The target is the beta-lactamase inhibitor (BLIP) from Gallaecimonas.

Target sequence: MKRWILPFALMAALAGCSKVTLENYDKLSVGMKKADVEALLGKADSCGDAVLKAQSCQWKSGDKTITVQFLGDTVAVYSRAGF

Starting antibody Fv, numbered sequentially along each chain: VH: EVKLEESGGGLVQPGGSMKLSCAASGFTFGRFFMDWVRQSPEKGLEWVAEINTEADNYAIHYAESVKGRFTVSRDDSKSSVYLQMNSLRAEDTGIYYCSGNVFAYWGQGTLVTVSA VL: QVVLTQSPGIMSASPGEKVTITCSASSSVHAMYWFQQKPGTSPKLWIYSTSYLVSGVPARFRGSGSGTSYSLTISRMEAEDAATYYCQQLGSESVTFGGGTKLEIK

Predicted starting complex, target first:
Amino acid sequence: MKRWILPFALMAALAGCSKVTLENYDKLSVGMKKADVEALLGKADSCGDAVLKAQSCQWKSGDKTITVQFLGDTVAVYSRAGF
Amino acid sequence: EVKLEESGGGLVQPGGSMKLSCAASGFTFGRFFMDWVRQSPEKGLEWVAEINTEADNYAIHYAESVKGRFTVSRDDSKSSVYLQMNSLRAEDTGIYYCSGNVFAYWGQGTLVTVSA
Amino acid sequence: QVVLTQSPGIMSASPGEKVTITCSASSSVHAMYWFQQKPGTSPKLWIYSTSYLVSGVPARFRGSGSGTSYSLTISRMEAEDAATYYCQQLGSESVTFGGGTKLEIK
Repeated sequence: MKRWILPFALMAALAGCSKVTLENYDKLSVGMKKADVEALLGKADSCGDAVLKAQSCQWKSGDKTITVQFLGDTVAVYSRAGF
Repeated sequence: EVKLEESGGGLVQPGGSMKLSCAASGFTFGRFFMDWVRQSPEKGLEWVAEINTEADNYAIHYAESVKGRFTVSRDDSKSSVYLQMNSLRAEDTGIYYCSGNVFAYWGQGTLVTVSA
Repeated sequence: QVVLTQSPGIMSASPGEKVTITCSASSSVHAMYWFQQKPGTSPKLWIYSTSYLVSGVPARFRGSGSGTSYSLTISRMEAEDAATYYCQQLGSESVTFGGGTKLEIK
């Protein structure tokens, strides 16, 4: 929550802090590579089984989720909930 | 902005041929398989054909109802997918959509009428 | 080939009512996809991978299910939700749609 005012360097030093944010969500795009999604959001918290053509993975922080459906290593669809 | 635009539909007699085109823009076309889906009042949405990417050796699948009569192809340099339809039958009548990104995007459709 | 059977084929709901549309598969599938279509427009992907709402879809929609039994639920019907809804499964060599459910507003 809150507030604030964590200095920028302190926020960066807490690399385990959640990257599940609207700012990072807004950087997602269709066609983006899975490696670039992971650079942005970190490793997914969970992924479903790859079902023939697609696999969906989730990143969670509290009630916030970002979901990305990949076709191979390429973002096909993404959405958010709890923001 | 993602856009898919189908073209090439029209009126054709049974036994005739027609080629549909779908032009795509606004996404990395070569990374996604593409599908043709048709719609009629009698059958609703009916999947027709799929063509995969270069990475999957352009693997193709057809609905049983069109095998041997329809050919799907793609040209990644033009961001386009095509459906060659031969030996057309009245039951092939419908609105034909192209769809991409695991069915996330659809064009507006092109009407094919096969009239005896 | 997997056959998808939607129920009901057509229904009406008043504003504020809960709506449930079901989709039964002839054999087990891994996930269900849902599309919304309004007259004169193309289908729109609405729910992907069983339960995830496409960006911009109102939170009153919910997708659920597993195996052979899946559903789309609207917690409180609104006039803009009147449309035809299709379920879909993705197979290794084919794609199958349900027959559709036409949802009307009273």

All structures here are computer models, and every binding effect is predicted from them rather than measured.

Problem: With the starting antibody as the reference, what follows from glutamate in place of heavy-chain Asp56 (CDR-H2) and tyrosine in place of light-chain Ala31 (CDR-L1)?

Solution: The design is predicted to bind more tightly and becomes the reference. Neither original residue touches the target consistently. The longer Glu56 forms a salt bridge with target Lys53, while Tyr31 hydrogen-bonds to the backbone of target Asp49 and rests against Asp49 and Val51. Extra reach plausibly helps, though either swap could account for the gain.

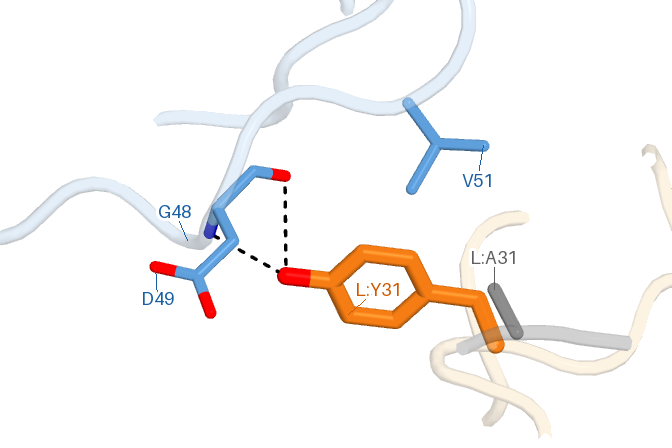
Tyrosine (orange) in place of light-chain Ala31 (gray), with target Gly48, Asp49 and Val51 (blue). Here and below, any dashes link polar atoms that lie close in one sampled model; the text goes by what most predictions agree on, which may be fewer bonds.

Problem: What happens with glutamate in place of light-chain Tyr48 (framework) and isoleucine in place of light-chain Leu53 (CDR-L2)?

Solution: Predicted binding is greatly reduced, and the reference stays. Tyr48 lies against target Thr67, Gln69 and Val77 and hydrogen-bonds to Ser79 and the Thr67 backbone. Leu53 bonds to target Ser79 through its own backbone. The design has no reliable pose, so trading a broad ring for a charge is only a suspected cause.

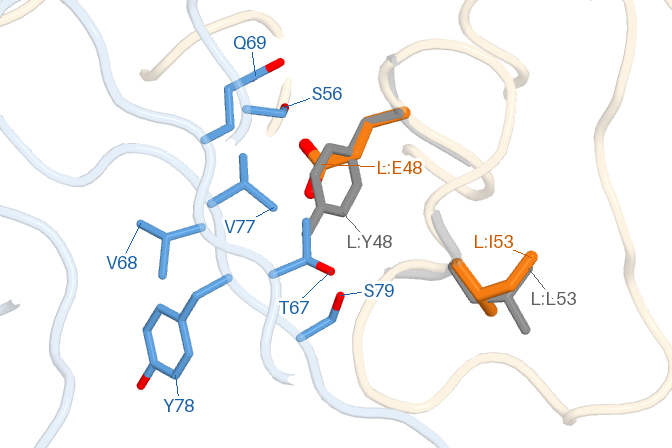
Light-chain Glu48 and Ile53, superposed on the earlier pose, with target Thr67, Gln69, Val77 and Ser79.

Problem: How does the antibody fare with threonine in place of heavy-chain Phe33 (CDR-H1) and glutamate in place of light-chain Ser49 (CDR-L2)?

Solution: It is predicted to bind much worse, so neither swap is kept. In the reference, Phe33 contacts target Leu71, and Ser49 hydrogen-bonds to target Ser56 and Gln69. Lost hydrophobic contact or a crowded polar site could be responsible, but the new binding geometry is too uncertain to tell.

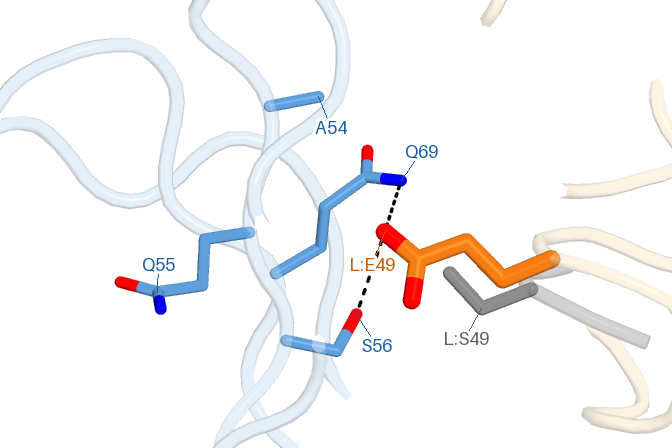
Glutamate in place of light-chain Ser49, with target Ser56 and Gln69.

Problem: What comes of lysine in place of light-chain His30 and serine in place of light-chain Tyr31, both in CDR-L1?

Solution: The predicted effect is strongly negative, and the reference stands. Both rings originally touch target Val51, and Tyr31 bonds to the target Asp49 backbone. Now the antibody shifts, with Lys30 against target Val30 and Ser31 just grazing it. Heavy-chain Glu56 also stops packing against target Lys53, and light-chain Tyr52 leaves target Gln58. One or both rings may hold the antibody in position.

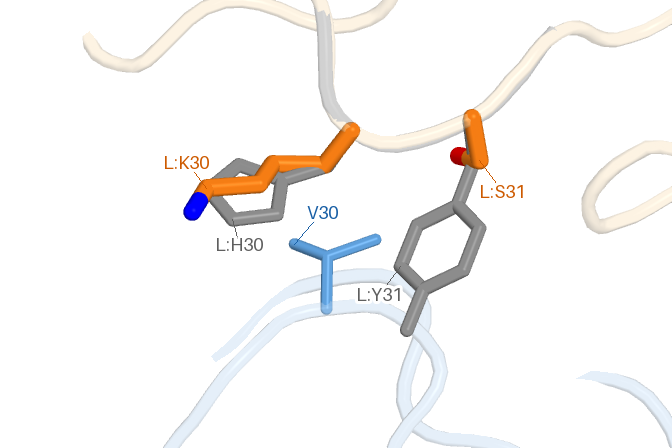
Light-chain Lys30 and Ser31 with target Val30, the old binder superposed on the new pose.

Problem: What does threonine in place of light-chain Ser49 do?

Solution: Predicted binding is improved, making this the reference. Threonine preserves the hydrogen bonds to target Ser56 and Gln69 and adds packing against Ser56. Its extra methyl group probably fills a little space while the hydroxyl keeps its role.

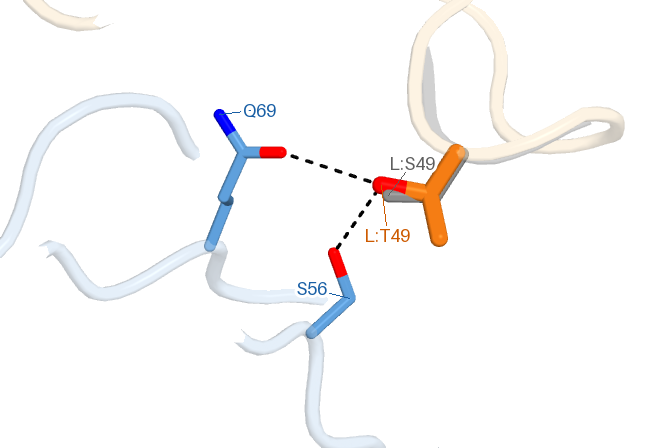
Threonine in place of light-chain Ser49, with target Ser56 and Gln69.

Problem: What is the effect of valine in place of heavy-chain Asn101 (CDR-H3) and glutamate in place of light-chain Ser92 (CDR-L3)?

Solution: The pair is predicted to be roughly neutral and is not carried forward. Both positions go from glancing contact to packing, Val101 against target Val30 and Ala76, and Glu92 against target Leu52. However, light-chain Tyr33 loses its hydrogen bond to target Gln69, so gains and losses may cancel.

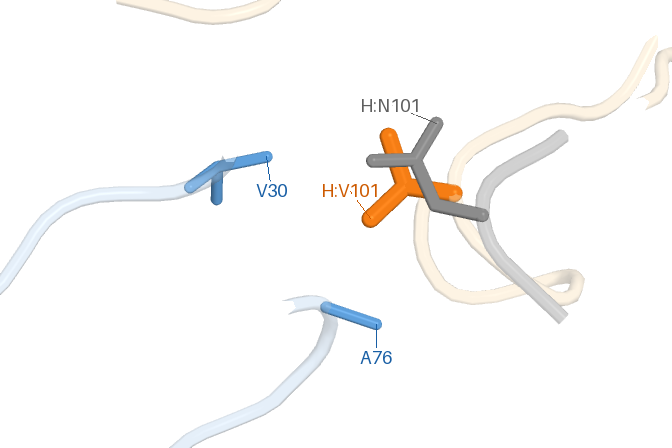
Valine in place of heavy-chain Asn101, with target Val30 and Ala76.

Problem: What results from phenylalanine in place of light-chain Tyr48 and arginine in place of light-chain Gly91 (CDR-L3)?

Solution: This design is predicted to bind far more weakly and is dropped. Phe48 still covers target Thr67, Gln69 and Val77 but, lacking a hydroxyl, loses both hydrogen bonds. Arg91, like glycine, only brushes target Leu52. The missing hydroxyl is a plausible cause, although replacing a flexible glycine could also strain the loop.

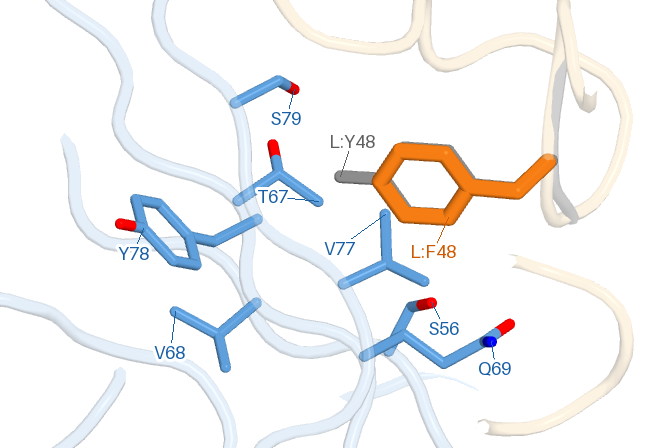
Phenylalanine in place of light-chain Tyr48, with target Thr67, Gln69, Val77 and Ser79.

Problem: How does tyrosine in place of heavy-chain Val102 (CDR-H3) affect the design?

Solution: The swap is predicted to be deleterious, so valine stays. Val102 contacts target Leu71, whereas tyrosine reaches Ala54 and Gln69 as well. The added contacts do not explain the loss, though the ring may fit awkwardly.

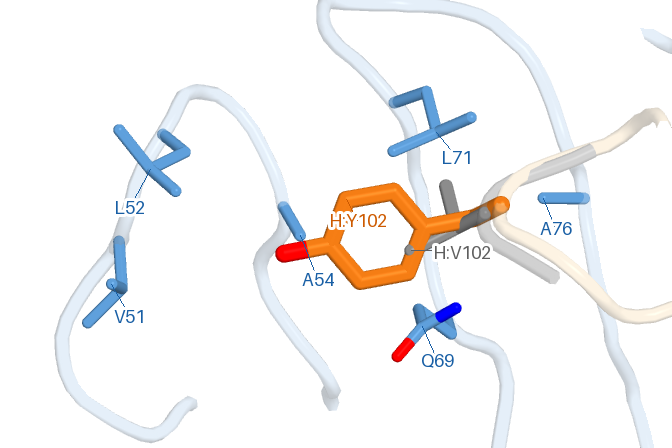
Tyrosine in place of heavy-chain Val102, with target Ala54, Gln69 and Leu71.

Problem: What about lysine in place of light-chain Tyr31 and asparagine in place of light-chain Gly91?

Solution: Much weaker binding is predicted, and the reference is retained. Lysine might seem to suit target Asp49, but Tyr31 bonds to that residue's backbone and also covers target Val51. Gly91 scarcely meets target Leu52. No dependable pose emerges, and either swap could be at fault.

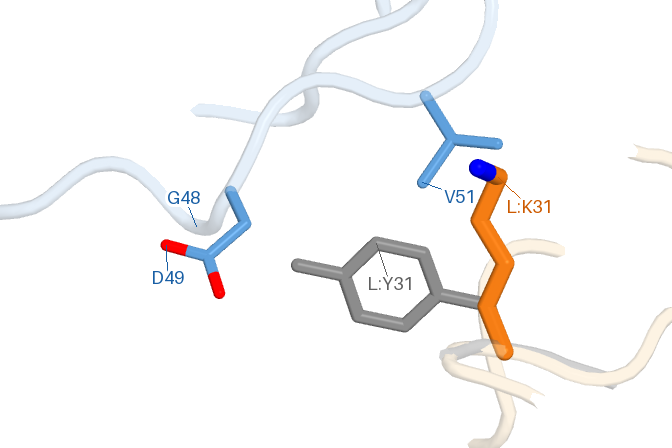
Light-chain Lys31, superposed on the earlier pose, with target Gly48, Asp49 and Val51.

Problem: What changes with phenylalanine in place of heavy-chain Tyr105 (CDR-H3)?

Solution: The antibody is predicted to bind worse, so tyrosine remains. Either ring touches target Val30, but heavy-chain Phe32 now loses contact with target Leu71. The hydroxyl may help indirectly by keeping neighbouring loops arranged.

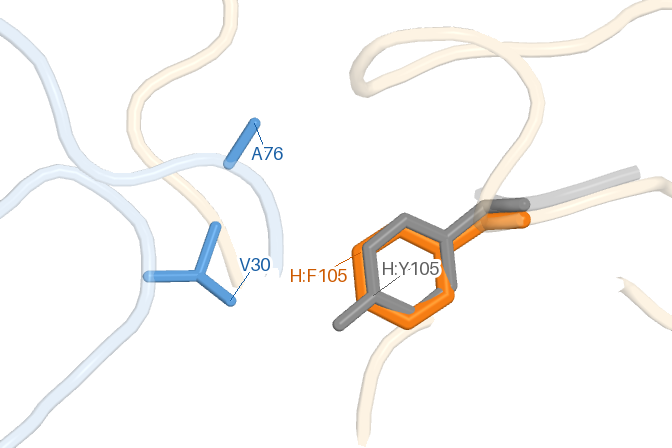
Phenylalanine in place of heavy-chain Tyr105, with target Val30 and Ala76.

Problem: What follows from aspartate in place of heavy-chain Asn52 (CDR-H2) and valine in place of heavy-chain Asn101?

Solution: The predicted effect is strongly positive, and this becomes the reference. Asn52 has no consistent target contact, whereas Asp52 joins heavy-chain Glu56 in salt-bridging target Lys53. Val101 again settles against target Val30 and Ala76, a nonpolar match. Its earlier pairing was neutral, which suggests a role for Asp52, but neither swap is tested alone.

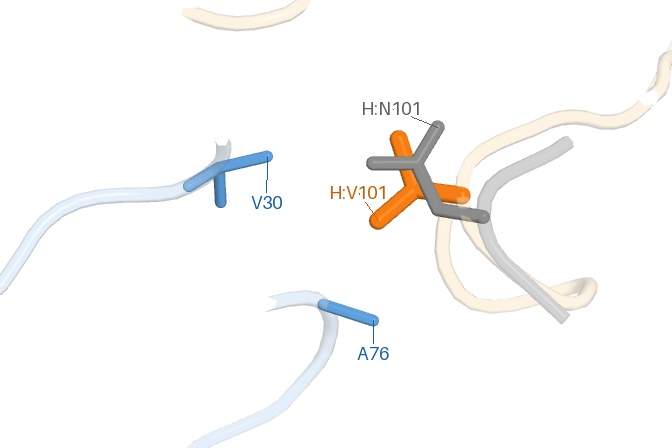
Valine in place of heavy-chain Asn101, with target Val30 and Ala76.

Problem: How does the design respond to methionine in place of light-chain Tyr31 and leucine in place of light-chain Tyr48?

Solution: Predicted binding is sharply reduced, and both tyrosines stay. Neither replacement offers a ring or a hydroxyl, which probably matters where the tyrosines pack and hydrogen-bond, around target Asp49 and Val51 and around Thr67 and Ser79. The pose is too uncertain to assign new contacts.

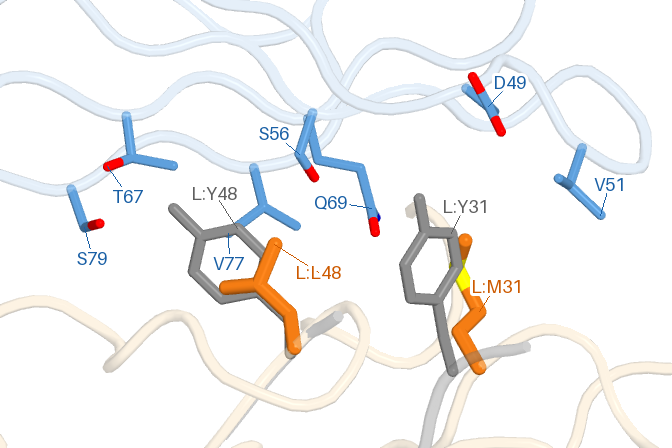
Light-chain Met31 and Leu48, with target Asp49, Val51, Thr67 and Ser79.

Problem: What does glutamine in place of heavy-chain Arg31 (CDR-H1) do?

Solution: It is predicted to be highly deleterious and is not kept. Although Arg31 sits near the like-charged target Lys33, it hydrogen-bonds to the target Gly31 backbone and lies along Lys33 and Thr74. Glutamine retains only Thr74, and heavy-chain Glu56 loses its packing against target Lys53. Arginine's reach and hydrogen bond apparently outweigh the repulsion.

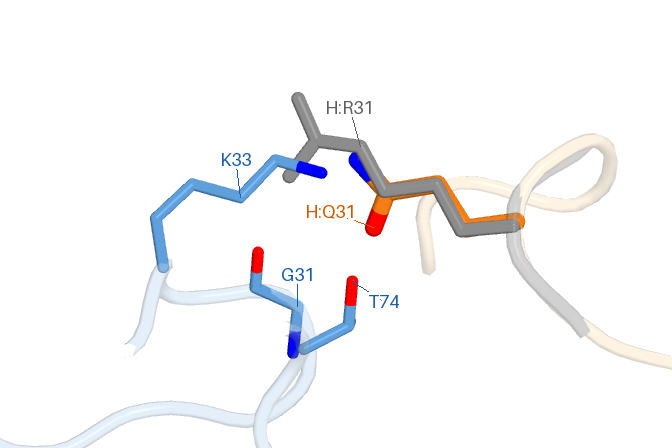
Glutamine in place of heavy-chain Arg31, with target Gly31, Lys33 and Thr74.

Problem: What happens with tyrosine in place of heavy-chain Val101?

Solution: The design is predicted to bind much more weakly, leaving the reference unchanged. Tyrosine touches target Val30 but gives up Ala76, and heavy-chain Phe32 loses its own contact with Val30. The ring is probably too bulky here.

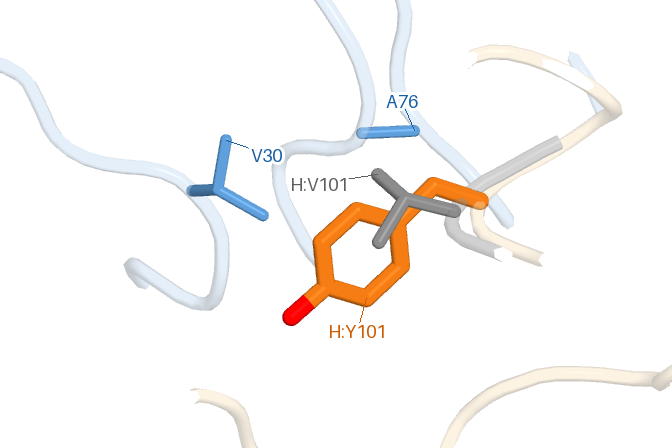
Tyrosine in place of heavy-chain Val101, with target Val30 and Ala76.

Problem: What comes of serine in place of heavy-chain Arg31 and lysine in place of heavy-chain Asp52?

Solution: The predicted effect is severely negative, and neither swap is adopted. The antibody binds in a different pose, with the Ser31 backbone bonding to target Ser56 and Gln69 and Lys52 skimming target Ser79. Losing arginine's contacts and turning a salt bridge to target Lys53 into a like-charge pairing could both disfavor the original arrangement.

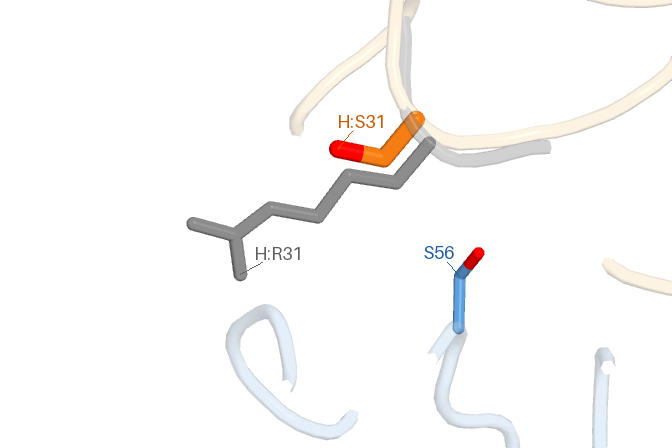
Heavy-chain Ser31 with target Ser56, the old binder superposed on the new pose.

The best design combines heavy-chain Asp52, Glu56 and Val101 with light-chain Tyr31 and Thr49. It is predicted to bind far better than the starting antibody, with a confidently modelled interface.

Final sequence: VH: EVKLEESGGGLVQPGGSMKLSCAASGFTFGRFFMDWVRQSPEKGLEWVAEIDTEAENYAIHYAESVKGRFTVSRDDSKSSVYLQMNSLRAEDTGIYYCSGVVFAYWGQGTLVTVSA VL: QVVLTQSPGIMSASPGEKVTITCSASSSVHYMYWFQQKPGTSPKLWIYTTSYLVSGVPARFRGSGSGTSYSLTISRMEAEDAATYYCQQLGSESVTFGGGTKLEIK

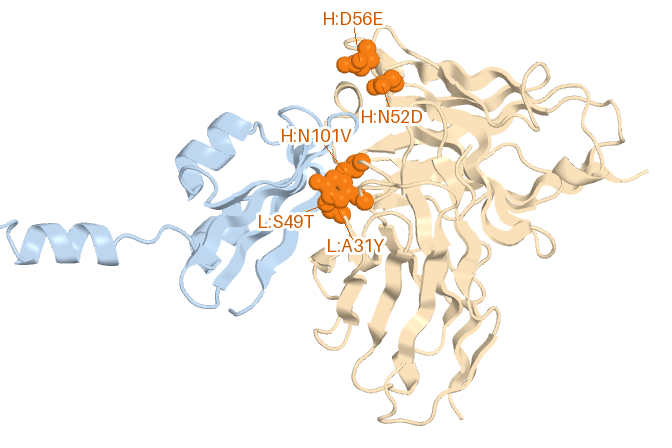
The final complex, with the target pale blue, the binder pale orange and side chains that differ from the start as orange spheres.

Against this target, the predictions favor acidic residues at heavy-chain 52 and 56 around target Lys53, and arginine at heavy-chain 31 reaching the target Gly31 backbone. The nonpolar patch of target Val30, Leu71 and Ala76 suits compact valines at heavy-chain 101 and 102 alongside heavy-chain Phe32 and Phe33, with heavy-chain Tyr105 retained. Target Ser56 and Gln69 suit a small hydroxyl side chain at light-chain 49, preferably threonine. Tyrosines at light-chain 31 and 48 supply both packing and hydrogen bonds, the first at target Asp49 and Val51, the second around Thr67 and Ser79, though neither is swapped alone.

The predictions argue against bulky rings at heavy-chain 101 or 102 and against shortening heavy-chain Arg31. Less certainly, since these swaps come in pairs, they disfavor replacing the light-chain tyrosines at 31 and 48 or light-chain Gly91, and placing a positive charge at heavy-chain 52.